# Designing a nanobody against YbaB

The target is the nucleoid-associated protein YbaB from Mycobacteriaceae.

Target sequence: MSEVDEVLRENLSPKALGVLQTARAVQAAGAELSDAVAAVREDACSPEGDVWACADGQGFLTALMIDDAAMSRYTVEELEDVISDALVDASGRGQAAGEAVLGKLDEKIKDLDLSSLDS

Starting nanobody, numbered sequentially along the chain: QVQLQESGGGLVQAGGSLRLSCAASGRTFSIFYMGWFRQAPGKEREFVAAINWIIDLTYDADSVKGRFAISRDNAKNTVYLQMNSLKPEDTAVYYCAARLNFKRDFTTDNFDYWGQGTQVTVSS

A model of the two together, with the target as the first chain:
Amino acid sequence: MSEVDEVLRENLSPKALGVLQTARAVQAAGAELSDAVAAVREDACSPEGDVWACADGQGFLTALMIDDAAMSRYTVEELEDVISDALVDASGRGQAAGEAVLGKLDEKIKDLDLSSLDS
Amino acid sequence: QVQLQESGGGLVQAGGSLRLSCAASGRTFSIFYMGWFRQAPGKEREFVAAINWIIDLTYDADSVKGRFAISRDNAKNTVYLQMNSLKPEDTAVYYCAARLNFKRDFTTDNFDYWGQGTQVTVSS
């Protein structure tokens, strides 16, 4: 418990302290789930298996690999399309997984609200 | 090109554990997936587990999920298969395999290099 926490405990009413503790629990749950979203990894590859992409739970790309064979297999325009398709697919998979993690945040908030109802 | 050497096989009682190792040598920089397959007598070679060599993303067959764990040590160019809660049905020759392309399906046709295999026998 920090020195700030001790001062607040000494100077707040029980009702105000309860509200503060609930707010801190929500903040901690949100930070935990934000970290879980950033830790999501979803991948996709091109039909020929020569372009691979990976994205996080926000859909941000974390990795892209292009096999040397792709450089001779495709024209520049074709390669752009193949890369773009893999990136979009990985990003979409990442976002879907991240949305599932965020759905757990909604359940955590409801659980916190339920626990405070009996006070 | 790429050479694979398995070790760690043997005889174990049901419920026991074994850890398999596979050391890769040669042009290992081109490896994208490493994996384990197994072949029981009279059956087709089947996928067990794979690991992405770049980002530690792992894939397990449903039949071993929760019991087997694949891992890697890139400094040693080695992949491991930790096998726990072994059953007589896990008896097979276990093969290490390496794949250079990025395809996500883990069929035997998609793996480019293979080890010689190591026997795992689980007695009842």

The structures and binding effects described here, however plausible, are computed rather than measured.

## Design 1

Would I55V disrupt binding to the target? No, it enhances predicted binding. The starting nanobody has no reliable pose, whereas Val55 in CDR2 rests against the target's Trp52 and Cys54. The smaller hydrophobic side chain may fit more easily. This becomes the parent sequence.

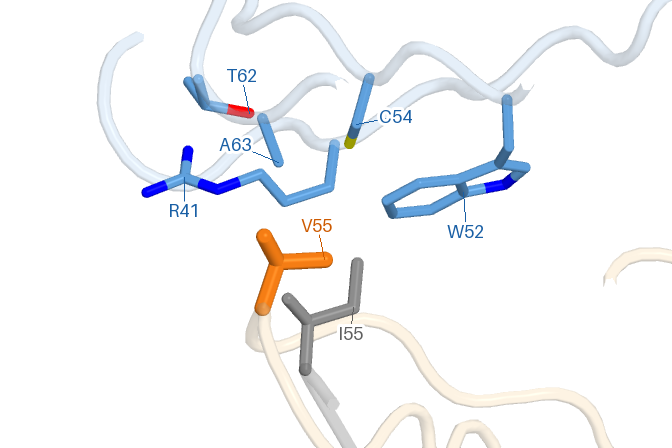
I55V near target Trp52 and Cys54, with the old side chain gray, the new one orange and target residues blue. Dashes in these pictures mark polar contacts in a single prediction; the text counts only contacts that most of the models share.

## Design 2

What happens to affinity when N101G is introduced? Predicted affinity rises, and the mutation is kept. Neither residue at this CDR3 position makes lasting target contact, but nearby Lys103 gains a hydrogen bond to the backbone of target Pro47 and packs against Gly49. Glycine's flexibility may help the loop settle.

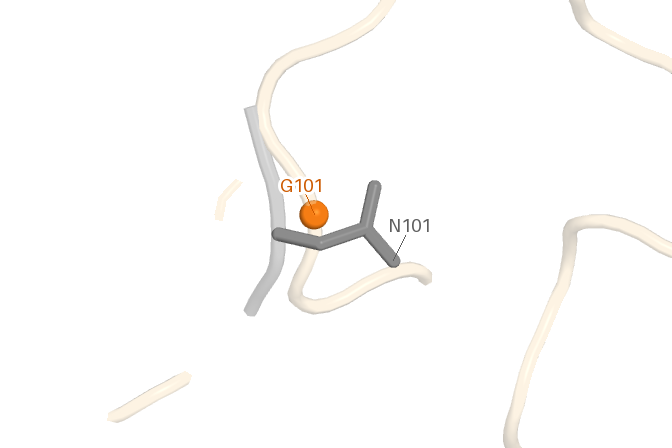
N101G, with no target residue close enough to draw.

## Design 3

Does K103S raise binding? It doesn't; predicted binding is flat, so the parent sequence stays. In CDR3, Lys103 bonds to the target's Pro47 backbone and lies against Glu48 and Gly49, while serine only grazes Cys45 and Gly49. A new hydrogen bond from binder Arg104 to the target's Asp43 backbone may compensate.

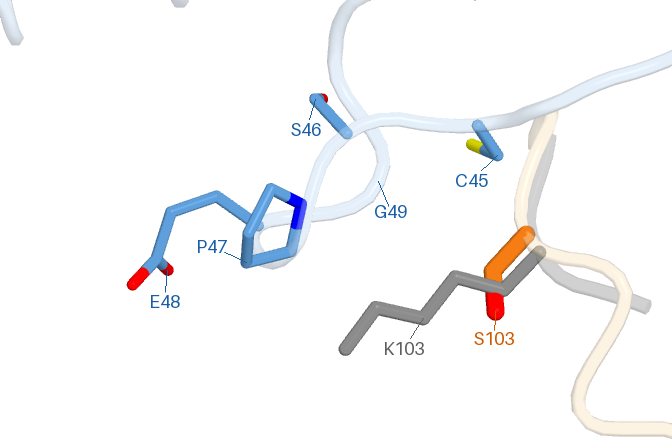
K103S beside target Cys45, Pro47, Glu48 and Gly49.

## Design 4

Where does Y59H/F102K stand relative to the parent sequence? Far behind in predicted binding, with no reliable pose. In the parent, Tyr59 in CDR2 hydrogen-bonds to target Asp43, and Phe102 in CDR3 fills a patch formed by target Gly49 through Trp52 and Met65 through Asp67. Burying lysine's charge there may be costly, but either mutation could contribute.

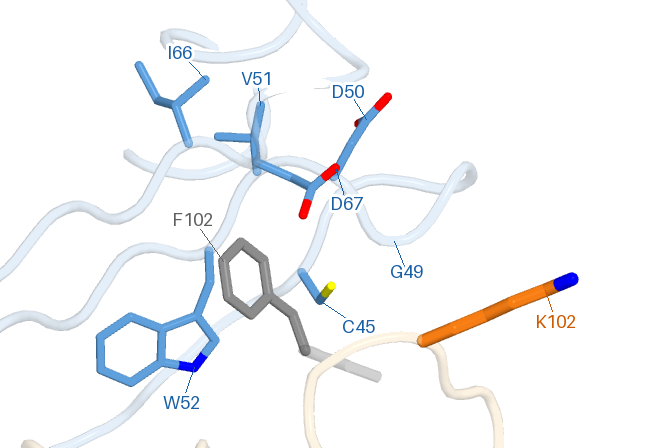
F102K laid onto the parent's pose, near target Asp50, Trp52 and Asp67.

## Design 5

How would you characterise the effect of R104K? Neutral: modelled binding is essentially unaltered, and arginine stays. Both CDR3 residues form a salt bridge with target Asp43 while sitting near the like-charged Arg93, and lysine adds a hydrogen bond to the Asp43 backbone. Either positive side chain seems to serve.

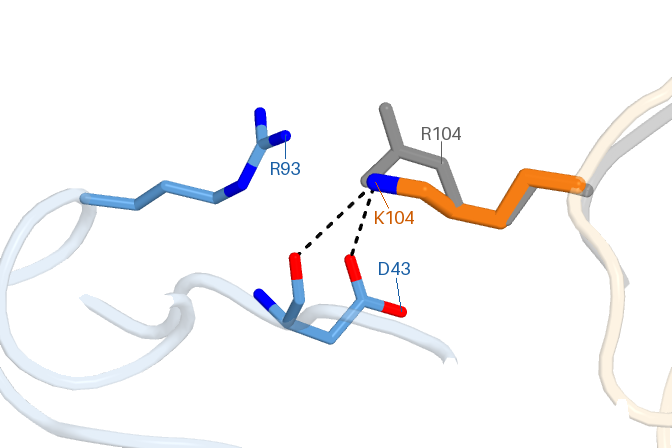
R104K with target Asp43 and Arg93.

## Design 6

Would F32S disrupt binding? Yes, predicted binding is severely disrupted, and the mutation is dropped. Phe32 in CDR1 packs against target Trp52 and Met65; with serine, no dependable pose emerges. A small polar group probably cannot replace the ring against these hydrophobic side chains.

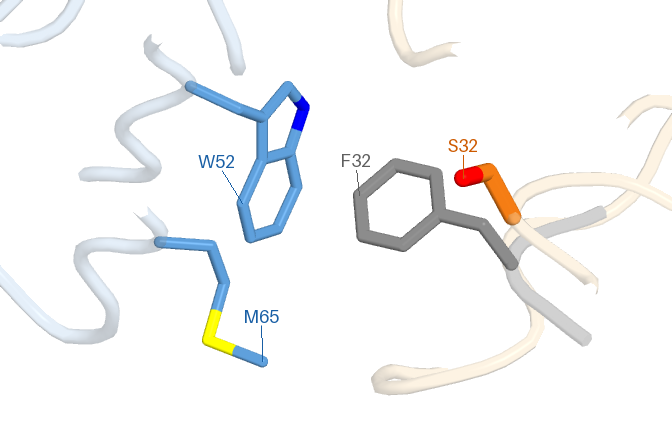
F32S beside target Trp52 and Met65.

## Design 7

What happens to affinity with F32L/N52E/L57I/F102I? Predicted affinity falls sharply, and the pose becomes uncertain. In the parent sequence, which stays, binder Phe32, Asn52 and Phe102 all touch target Trp52, while Leu57 in CDR2 lies against target Arg41 and Asp43. Changing three partners of one tryptophan may be too much, though no single mutation can be blamed.

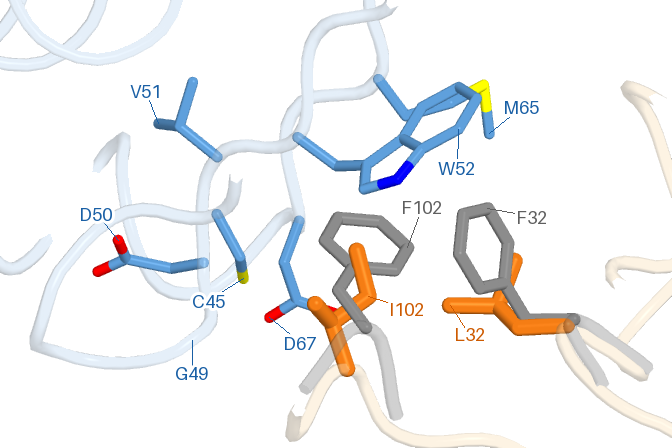
F102I and F32L laid onto the parent's pose, near target Trp52 and Met65.

## Design 8

Does F102V raise binding? It doesn't; it lowers predicted binding and is discarded. Of phenylalanine's broad patch on the target, valine reaches only Trp52. Binder Lys103 also loses its bond to target Pro47, although Arg104 gains one to the Asp43 backbone. Valine is hydrophobic but apparently too short.

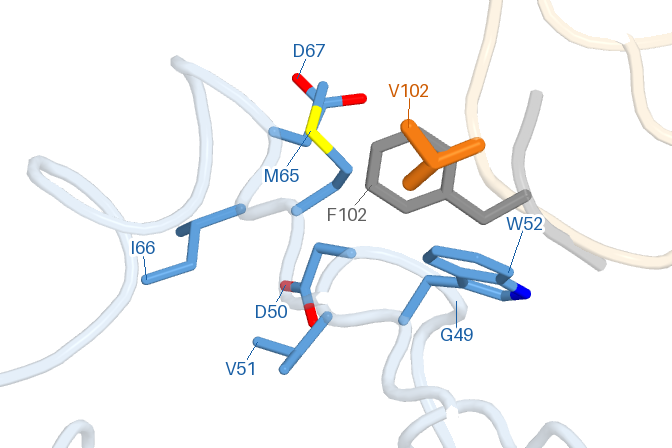
F102V among target Asp50, Trp52, Met65 and Asp67.

## Design 9

Where does V55I/R99K/G101N/D109E stand against the parent sequence? Behind it in modelled binding, so it is set aside. Ile55 touches target Trp52 and Cys54 just as valine does, and CDR3 positions 99 and 109 still make no stable contact. Binder Asn101 brushes target Gly49, with which Phe102 gains a backbone hydrogen bond. These contacts do not explain the decline, though the design does reverse both earlier beneficial mutations.

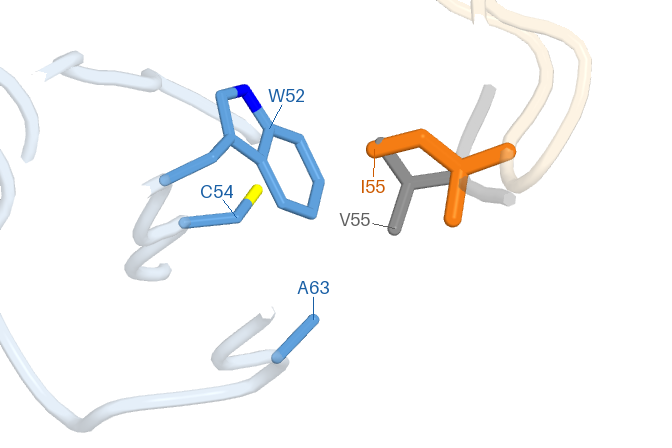
V55I near target Trp52, Cys54 and Ala63.

## Design 10

How would you characterise the effect of F32L/N52S/L57K/K103Q? Strongly unfavourable: predicted binding suffers, no credible pose remains, and the parent sequence stands. Binder Phe32 and Asn52 normally meet target Trp52, Leu57 meets Arg41 and Asp43, and Lys103 meets Pro47 through Gly49. Losing the Phe32 ring is a plausible cause, as is placing lysine near target Arg41, but their effects cannot be separated.

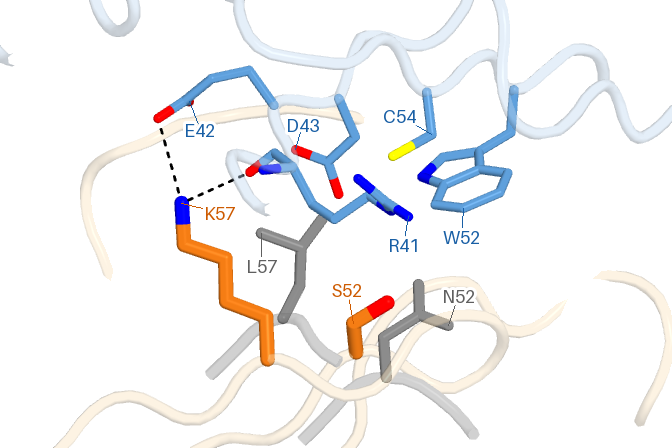
L57K and N52S near target Arg41, Asp43 and Trp52.

## Design 11

Would Y59R disrupt binding? No, predicted binding looks undisturbed, and tyrosine is retained. Its hydrogen bond to target Asp43 gives way to salt bridges with Glu42 and Asp43. Binder Tyr33 and Arg104 also gain hydrogen bonds to Asp43. The cost of stripping water from charged groups may offset these additions.

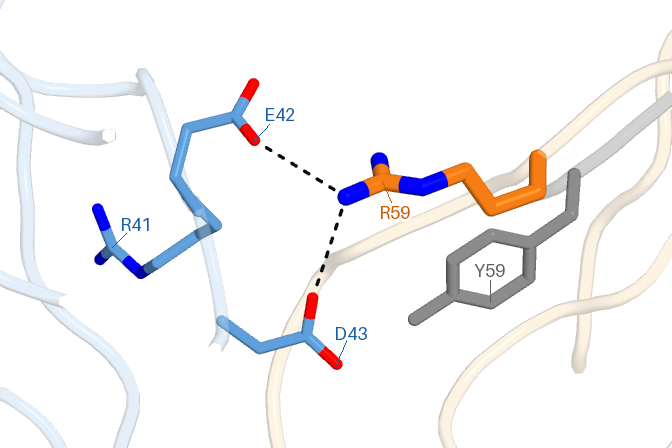
Y59R beside target Arg41, Glu42 and Asp43.

## Design 12

What happens to affinity when Y59N/F102D is introduced? Predicted affinity drops steeply, leaving no trustworthy pose, and neither mutation is kept. Asparagine may be too short to reach target Asp43 as tyrosine does. Aspartate replaces a well-packed ring with a negative charge near target Asp50 and Asp67. Both changes could hurt.

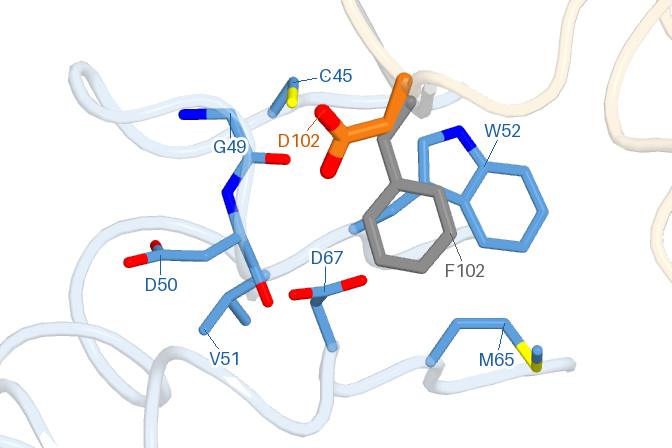
F102D laid onto the parent's pose, near target Asp50, Trp52 and Asp67.

## Design 13

Does F29D/I54L/F102L/K103S raise binding? It does in the prediction, and this becomes the parent sequence. Leu54 in CDR2 packs on target Trp52, where isoleucine has no steady contact. Leu102 keeps all of phenylalanine's target partners except Gly49, and Ser103 trades lysine's contacts for target Cys45. Position 29 in CDR1 stays out of the interface. The added Trp52 packing may help, but the gain belongs to the set.

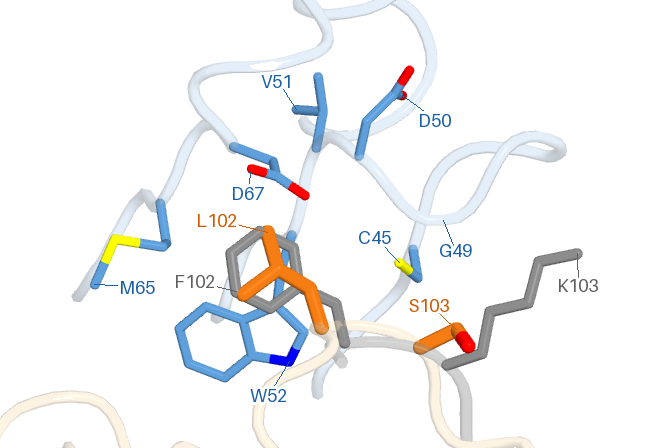
F102L and K103S near target Cys45, Trp52 and Met65.

## Design 14

Where does R99A/D109E stand relative to the parent sequence? Ahead in predicted binding, so both mutations carry forward. Neither CDR3 position holds a target contact before or after. Elsewhere, binder Leu57 gains target Glu42 and Arg104 gains Ala44 and Cys45, while binder Asn52 loses target Trp52 and Leu102 loses Val51. The benefit is presumably indirect, perhaps through loop shape.

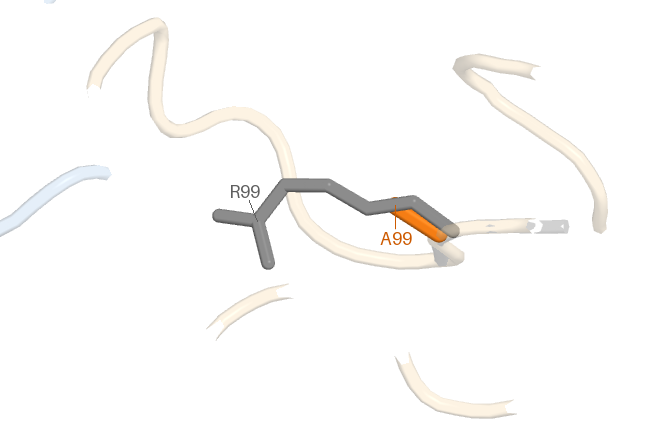
R99A, with no target residue near enough to show.

## Design 15

How would you characterise the effect of L102F? Neutral: computed binding is about the same, and leucine stays. Both side chains touch target Asp50, Trp52, Met65, Ile66 and Asp67, though binder Arg104 slips off target Ala44. This site seems to need hydrophobic reach, with or without a ring.

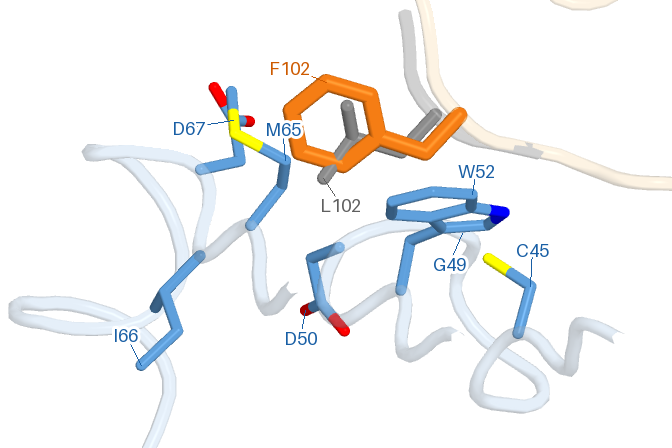
L102F among target Asp50, Trp52, Met65, Ile66 and Asp67.

## Design 16

Would F32I disrupt binding? Yes, predicted binding weakens, and phenylalanine stays. Isoleucine fails to hold target Trp52 and Met65. Binder Leu54, Leu57 and Arg104 lose target Trp52, Glu42 and Cys45 respectively, although Tyr33 gains a hydrogen bond to Trp52. Hydrophobicity alone seems insufficient here; the ring's size and flatness probably matter.

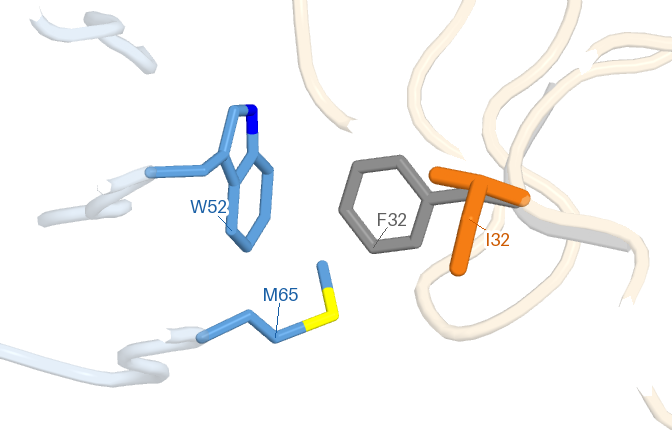
F32I beside target Trp52 and Met65.

## What the target wants

Design 14, carrying F29D/I54L/I55V/R99A/N101G/F102L/K103S/D109E, is the best overall. It is predicted to bind far better than the starting nanobody, with moderate confidence in its interface.

Final sequence: QVQLQESGGGLVQAGGSLRLSCAASGRTDSIFYMGWFRQAPGKEREFVAAINWLVDLTYDADSVKGRFAISRDNAKNTVYLQMNSLKPEDTAVYYCAAALGLSRDFTTENFDYWGQGTQVTVSS

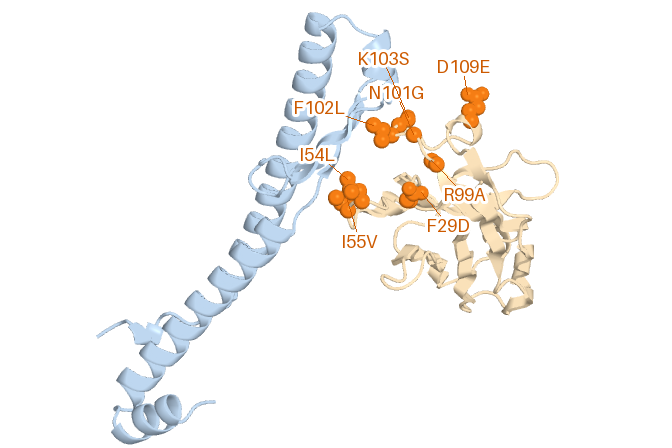
The final complex, with the target pale blue, the binder pale orange and side chains that differ from the start as orange spheres.

The predictions favour hydrophobic packing around the target's strand residues Trp52 and Met65. The binder supplies it with phenylalanine at 32, leucine at 54, valine at 55, and leucine or phenylalanine at 102.

Around target Asp43, they favour tyrosine or arginine at binder position 59 and arginine or lysine at 104, with Leu57 lying along target Arg41 through Asp43. Extra salt bridges at 59 bring no clear predicted gain. Outside the direct contacts, glycine at 101 is favoured, as is Ala99 together with Glu109.

The changes to avoid are removing the ring at binder position 32 and shortening 102 to valine. Charge at 102 also looks risky, though it is tested only alongside mutations at 59.